# Designing a minibinder for a HEAT repeat protein

How does a small protein grip a surface where exposed hydrocarbon and aromatic rings lie among charged and polar groups? Covering the oily parts is favorable, but polar groups that lose their water need new partners. This is the problem that a HEAT repeat protein from Chloroflexota poses for a 65-residue minibinder with two helices. All structures and binding effects described here are computed, and none is measured.

Target sequence: MENNELIAKIAVKDFDLEAFARLAVEDKGIRDELVSQMIANPDIMVYYHCYEVLSKASQAEPQLFYPYWPDIAPLLDHPNSYHRDFALTILANLTQVDHQDLFASLADQYVAHINDAKFCTGQYCVRNCQKIITYKPETLDFFLDRLFDLDTYCDYPAKQKDLLKYDVLVILEQVYDQSPRKDQINAFIRTASKAVSPKTRKKADALVRKFSIQVLA

Starting binder: MTPEERRKRLYMAVADAIHDAKDEIVERADDHGGDRLSADERDAIAEAAERELASRAFQLLRRLD

The two are predicted to dock like this:
């Protein structure tokens, strides 16, 4: 597939994501071009659709995309928040095979995006922290230290911080049985049961029941 | 400033506004009917709004060469 044909087919609103994801796995030339266009094309219809393909393909076949880590990591500091979202997601997918521990050198930079200038980027950061904890369980305490204190670390309005706590509760549910920090987890869940966000309150209440957490007055 | 630099700045400014707008649309939907919106419903609204805004805005922006 020629570069002009790739751009033309991917720049449409309802492009064939499944077909492109398959091509990205099968053809290195297509992988190279998708990465190049995601990074360099100024048109959101091109770079976002390239990202959607790369996100799906790197989740499924991370070993094929791990060589692009040096090209993708600089996007964490990109002035465009969409590119920061792309880096947060794709790097998290690549931690499935990060045996060299390239993540260690950017862990602080990564987690700082919980307080990204864009709230939705901060949300994506927390959701991707769940992936990283799954694939690199040794990072759990590093992330929990930030997640327990997000009211202090984040500059978002109170309603948005409470929405962000929903994504934290998903992580806490996943790690509850293995974590020795149950007192801190329980305290976070109790606080979240009083959040302004109804979806956060519902999730917290479900976790109080699931883990038989004592409700304080 | 070159025409290409001006175009890139314009595109970035519009993308930035789209990112903000999807958050505002979801917040308003939540406020008016939506203390009952699930997490999935909030995500679906945000993604739909973002996709429509990006598609329509950038069709027009490409024509400003």
């Amino acid at each position: 597939m020629e570069n002009n044909e790739l751009i033309a087919k991917i720049a449409v609103k309802d492009f064939d994501l499944e077909a492109f994801a398959r091509l990205a796995v099968e053809d290195k030339g297509i992988r190279d071009e998708l990465v190049s266009q995601m990074i360099a094309n100024p048109d959101i219809m091109v770079y976002y659709h390239c990202y959607e393909v790369l996100s799906k393909a790197s989740q499924a076949e991370p070993q094929l995309f791990y060589p692009y880590w040096p090209d993708i990591a600089p996007l964490l500091d990109h002035p465009n928040s969409y590119h920061r979202d792309f880096a947060l997601t794709i790097l998290a997918n690549l931690t499935q095979v990060d045996h060299q521990d390239l993540f260690a050198s950017l862990a602080d930079q990564y987690v700082a995006h919980i307080n990204d200038a864009k709230f939705c980027t901060g949300q994506y950061c927390v959701r991707n922290c769940q992936k990283i904890i799954t694939y690199k369980p040794e990072t759990l305490d590093f992330f929990l230290d930030r997640l327990f204190d997000l009211d202090t670390y984040c500059d978002y309005p109170a309603k948005q911080k409470d929405l962000l706590k929903y994504d934290v509760l998903v992580i806490l549910e996943q790690v509850y049985d293995q974590s020795p920090r149950k007192d801190q987890i329980n305290a976070f869940i109790r606080t979240a049961s009083k959040a302004v966000s109804p979806k956060t309150r519902k999730k917290a209440d479900a976790l109080v029941r699931k883990f038989s957490i004592q409700v304080l007055a | 400033m070159t025409p290409e630099e001006r175009r890139k700045r314009l595109y970035m400014a519009v993308a930035d506004a789209i990112h903000d707008a999807k958050d505002e649309i979801v917040e308003r939907a939540d406020d008016h009917g939506g203390d009952r919106l699930s997490a999935d419903e909030r995500d679906a609204i945000a993604e739909a709004a973002e996709r429509e805004l990006a598609s329509r805005a950038f069709q027009l922006l490409r024509r400003l060469d």

Each mutant changes the binder and is compared with the incumbent, the best design so far.

## His19Val + Ser55Met

What happens when a polar residue on each helix becomes hydrophobic?

Prediction: The mutant is predicted to bind far worse. In the incumbent, His19 hydrogen-bonds to target Ser81 and Asp85, while Ser55 rests against target Lys13 and Met45. The mutant cannot be placed reliably on the target, and neither change can be blamed alone.

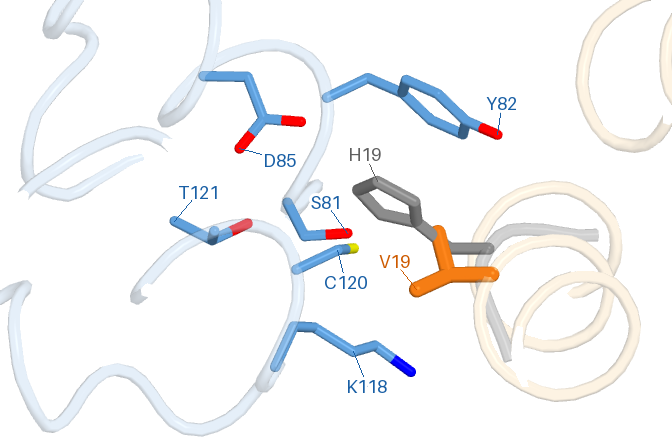
His19Val overlaid on the incumbent's pose near target Ser81 and Asp85, with the old side chain gray, the new one orange and target residues blue. The close-ups each come from a single predicted structure, whose polar contacts are dashed; a bond that most other predictions lack is treated as absent in the text.

## His19Met

How does methionine fare at position 19?

Prediction: Predicted affinity falls sharply, and no dependable pose emerges. Methionine lacks the ring nitrogens that let histidine bond to target Ser81 and Asp85, which suggests that this particular incumbent relies on those bonds or on the ring's fit.

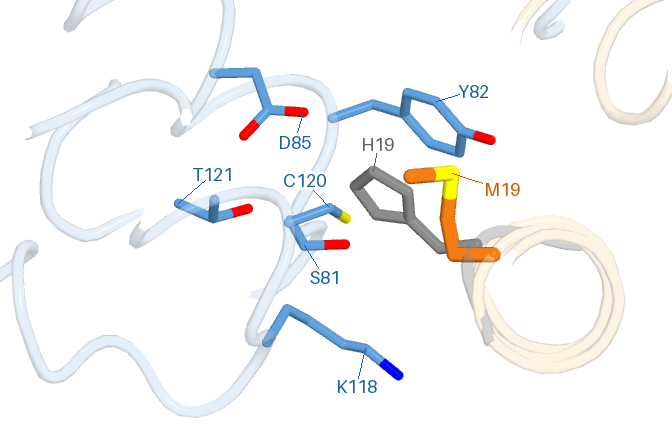
His19Met overlaid on the incumbent's pose beside target Ser81, Tyr82 and Asp85.

## Phe58Leu

What follows from trading an aromatic ring on helix 2 for leucine?

Prediction: The change is predicted to weaken binding greatly. Phe58 lies against target Asp43 and Ile44, whereas the mutant's placement is uncertain. Leucine is also hydrophobic, so the ring's broad, flat shape probably matters.

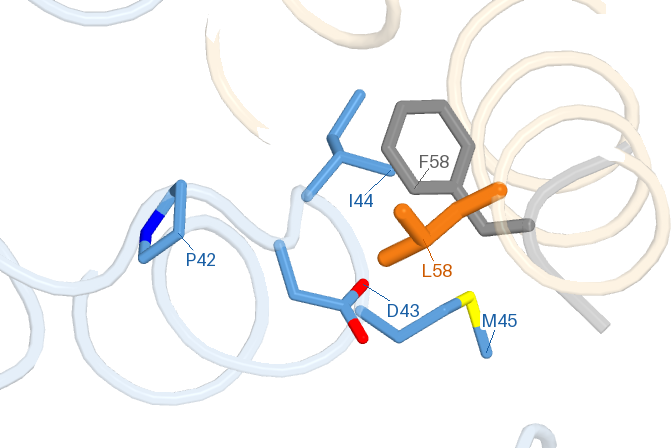
Phe58Leu overlaid on the incumbent's pose near target Asp43 and Ile44.

## Ala15Gln

How does a longer, polar side chain fare at position 15?

Prediction: Predicted affinity falls. Ala15 touches target Tyr82, and glutamine keeps that contact, reaches target Asn80 and hydrogen-bonds to target Tyr47. Contacts elsewhere are both gained and lost, with binder His19 leaving target Cys120. The extra bulk may shift the binder at a cost that the new bonds do not repay.

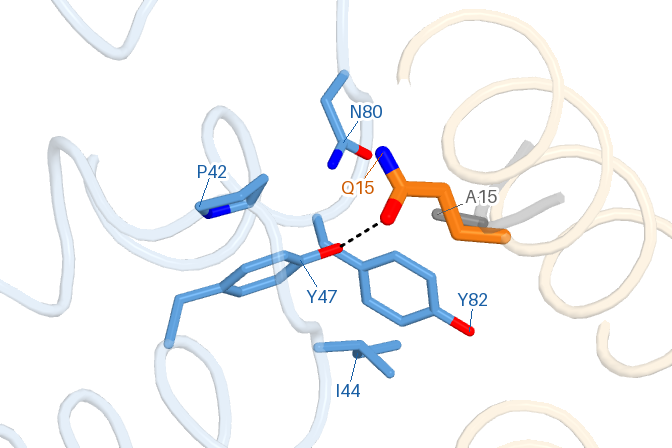
Ala15Gln with target Tyr47, Asn80 and Tyr82.

## Val26Ile

What does one more carbon at position 26 do?

Prediction: It is predicted to strengthen binding greatly, and this mutant becomes the incumbent. Valine has no lasting target contact, while isoleucine just grazes target Gln123 and Leu163. Nearby, binder Asp23 gains contacts with target Phe119 and Cys120, and binder Asp30 meets target Leu163. Isoleucine's own light touch hardly explains so large an effect, so it may help helix 1 settle against the target.

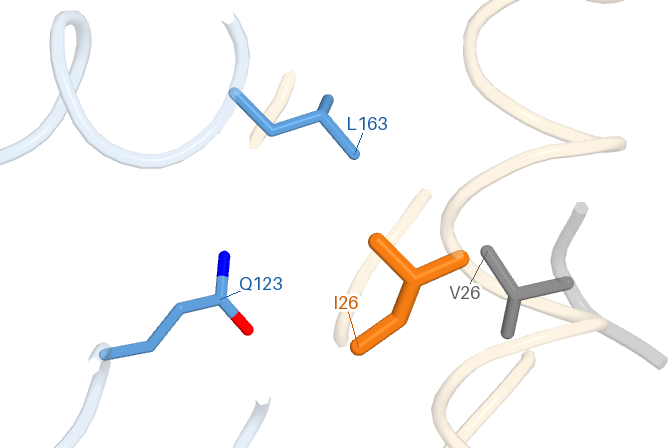
Val26Ile with target Gln123 and Leu163.

## His19Leu

With Ile26 in place, how does leucine fare at position 19?

Prediction: This mutant is predicted to bind much worse. It has no trustworthy pose, and leucine cannot reproduce histidine's hydrogen bonds to target Ser81 and Asp85. This incumbent, too, appears to depend on histidine's polarity or shape.

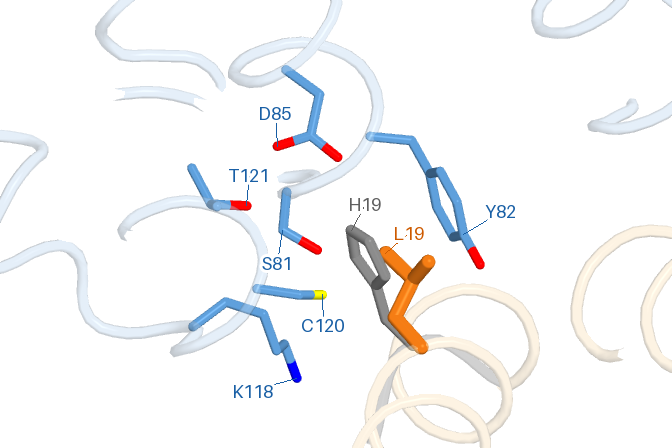
His19Leu overlaid on the incumbent's pose near target Ser81, Asp85 and Cys120.

## Asp23Ala

What comes of removing the carboxylate at position 23?

Prediction: Predicted affinity rises, and Ala23 is carried forward. Aspartate presses against target Phe119 and Cys120 and bonds to the latter's backbone, whereas alanine only brushes them. Binder Asp30 gains contacts with target Lys159, Ser197 and Lys199, although the binder's loop loses its bonds to that last lysine. Stripping water from the aspartate may cost more than its hydrogen bond returns.

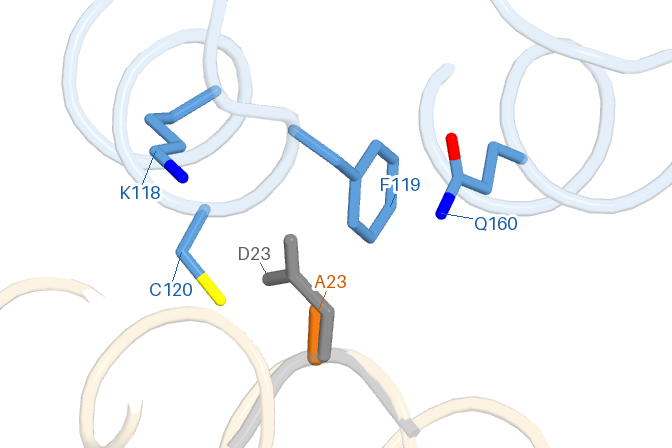
Asp23Ala with target Phe119 and Cys120.

## Tyr11Glu + Lys22Leu

What if helix 1 gains an acid and loses a base?

Prediction: Predicted affinity drops steeply. In the incumbent, Tyr11 covers target Pro42 and Asp43, and Lys22 touches target Cys120 and bonds to target Tyr124. The mutant has no reliable pose. Glutamate could repel target Asp43, and leucine cannot make lysine's hydrogen bond, but the two effects cannot be separated.

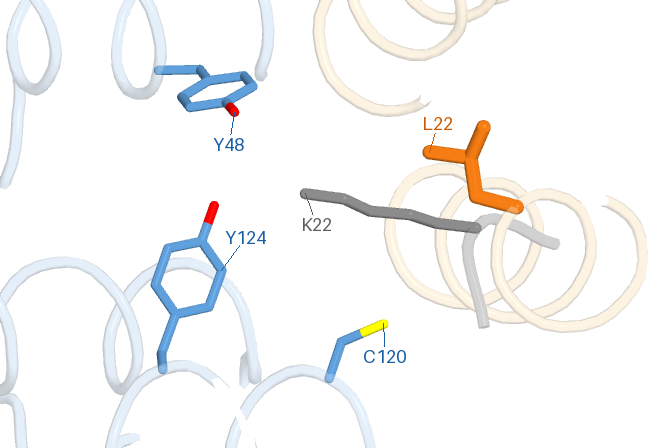
Lys22Leu overlaid on the incumbent's pose near target Tyr48, Cys120 and Tyr124.

## His19Val + Arg62His

How does valine at position 19 fare alongside histidine at 62?

Prediction: Together they are predicted to weaken binding severely, leaving the pose unresolved. Valine cannot hydrogen-bond to target Ser81 and Asp85. Histidine, shorter than arginine and mostly neutral, is unlikely to preserve Arg62's salt bridge to target Asp43. Either loss, or both, could be responsible.

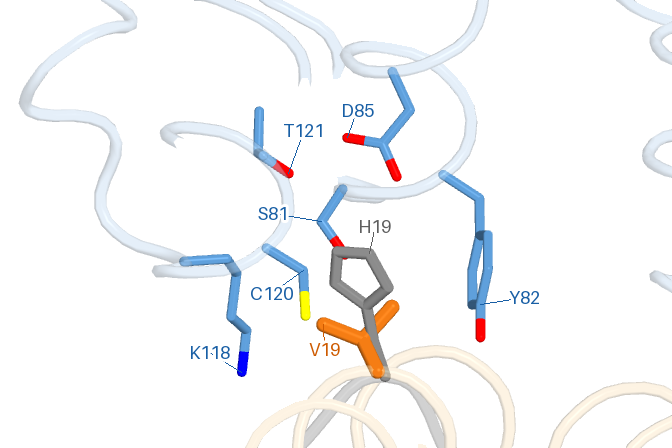
His19Val overlaid on the incumbent's pose beside target Ser81, Tyr82 and Asp85.

## Gln59Gly

What is the effect of a glycine within helix 2?

Prediction: Predicted affinity is about the same, and the incumbent stays. Neither residue keeps in contact with the target, which probably explains the tolerance, even though glycine tends to loosen helices and some contacts elsewhere disappear.

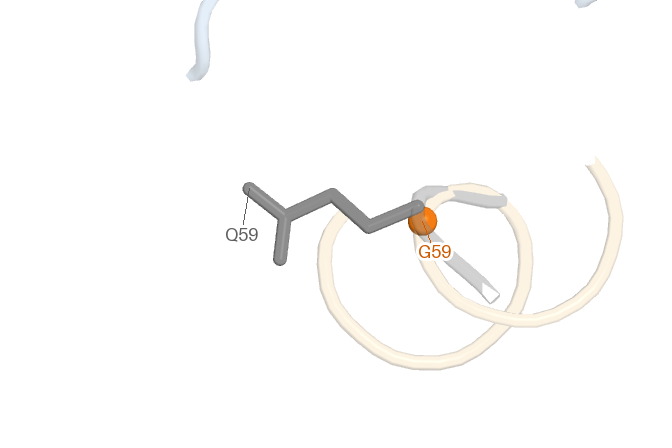
Gln59Gly, with no target residue near enough to draw.

## Arg63Glu

What does reversing a charge near the binder's C-terminus do?

Prediction: The mutant is predicted to bind about as well as the incumbent, which is retained. Neither arginine nor glutamate engages the target steadily, so this charge seems to matter little.

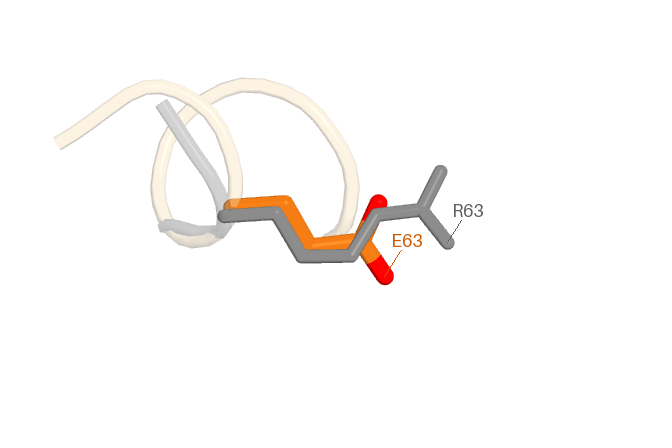
Arg63Glu, with no target residue close enough to show.

## Ile26Leu

What happens when the side-chain branch at position 26 moves?

Prediction: Predicted affinity holds roughly level, and Ile26 stays. Both isomers lightly touch target Cys120, Gln123 and Leu163, though only isoleucine reaches target Phe119. Hydrocarbon of this size seems to matter more than where it branches.

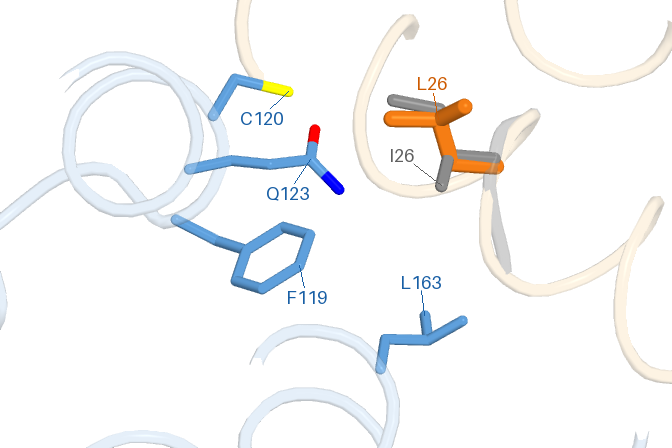
Ile26Leu with target Phe119, Cys120, Gln123 and Leu163.

## Arg42Ile + Arg63Glu

What follows when two arginines give way to a hydrocarbon and an acid?

Prediction: The pair is predicted to strengthen binding, and both changes enter the incumbent. Arg42 only skims target Lys199, whereas isoleucine nestles against it. Binder Ile26 settles onto target Leu163, and the loop's backbone bonds to target Lys202 in place of a salt bridge from binder Asp35. Since Arg63Glu alone makes little difference, Arg42Ile is the likelier cause, perhaps by replacing charge repulsion with packing against the lysine's hydrocarbon stem.

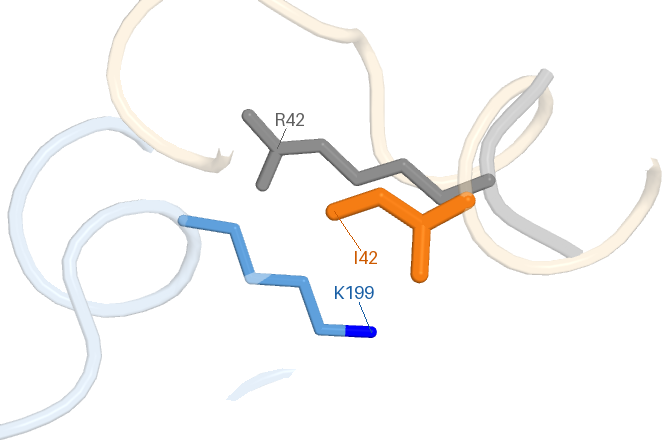
Arg42Ile with target Lys199.

## His19Val

How does valine alone fare at position 19 of this incumbent?

Prediction: Predicted affinity is essentially unchanged, and His19 stays. Valine gives up the bonds to target Ser81 and Asp85 but lies against target Tyr82, Lys118 and Cys120, while binder Lys22 regains a bond to target Tyr124. Improved contacts elsewhere may now make histidine dispensable. The earlier valine mutants each carry a second change, however, so valine may simply fit where methionine and leucine do not.

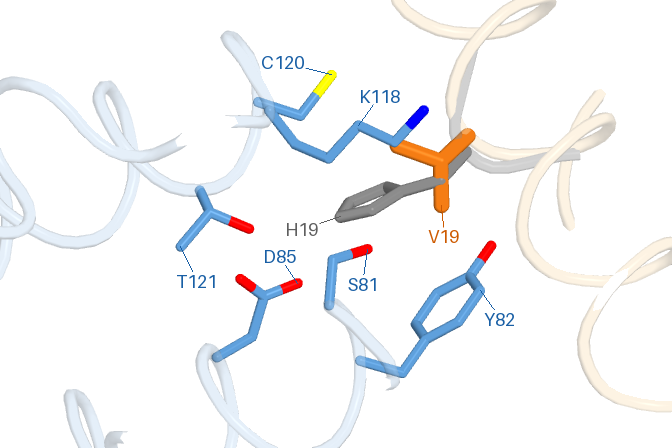
His19Val with target Tyr82, Lys118 and Cys120.

## Ile26Glu + Glu50Val

What if helix 1 gains a glutamate and helix 2 loses one?

Prediction: The mutant is predicted to bind far worse and is set aside. In the incumbent, Ile26 rests on target Leu163 and Glu50 hydrogen-bonds to target Tyr82. No convincing pose emerges for the mutant. A charge beside the leucine and a lost hydrogen bond are both plausible causes.

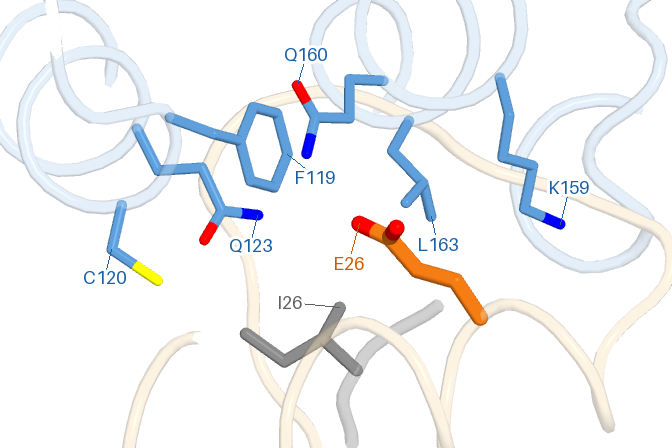
Ile26Glu overlaid on the incumbent's pose near target Gln123, Lys159 and Leu163.

## The final design

The best design carries Asp23Ala + Val26Ile + Arg42Ile + Arg63Glu. It is predicted to bind far better than the start, and its interface is modelled with confidence.

Final binder: MTPEERRKRLYMAVADAIHDAKAEIIERADDHGGDRLSADEIDAIAEAAERELASRAFQLLRELD

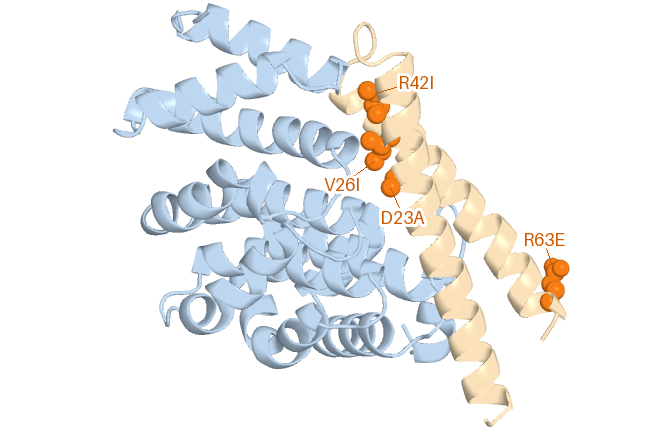
The final complex, with the target pale blue, the binder pale orange and side chains that differ from the start as orange spheres.

## What this target wants from a binder

On helix 1, the predictions favor small side chains at 15 and 23, facing target Tyr82 and Phe119 respectively, and isoleucine or leucine at 26, beside target Leu163. Histidine at 19 suits target Ser81 and Asp85, although valine does about as well in the final design.

On helix 2, they favor a hydrophobic residue at 42 against target Lys199 and an aromatic ring at 58 over target Ile44. Positions 59 and 63 tolerate the changes tried. Binder Tyr11, Lys22, Glu50 and Arg62 are sensible to keep, though each is changed only in a pair. The modelled interface also holds untested salt bridges, including binder Asp16 and Asp20 to target Lys118, and binder Asp43 to target Arg127.

The predictions argue against glutamine at 15, methionine or leucine at 19, aspartate at 23 and leucine at 58, and less certainly against a charge at 26 or arginine at 42. Overall, they favor a close fit over simply adding hydrogen bonds.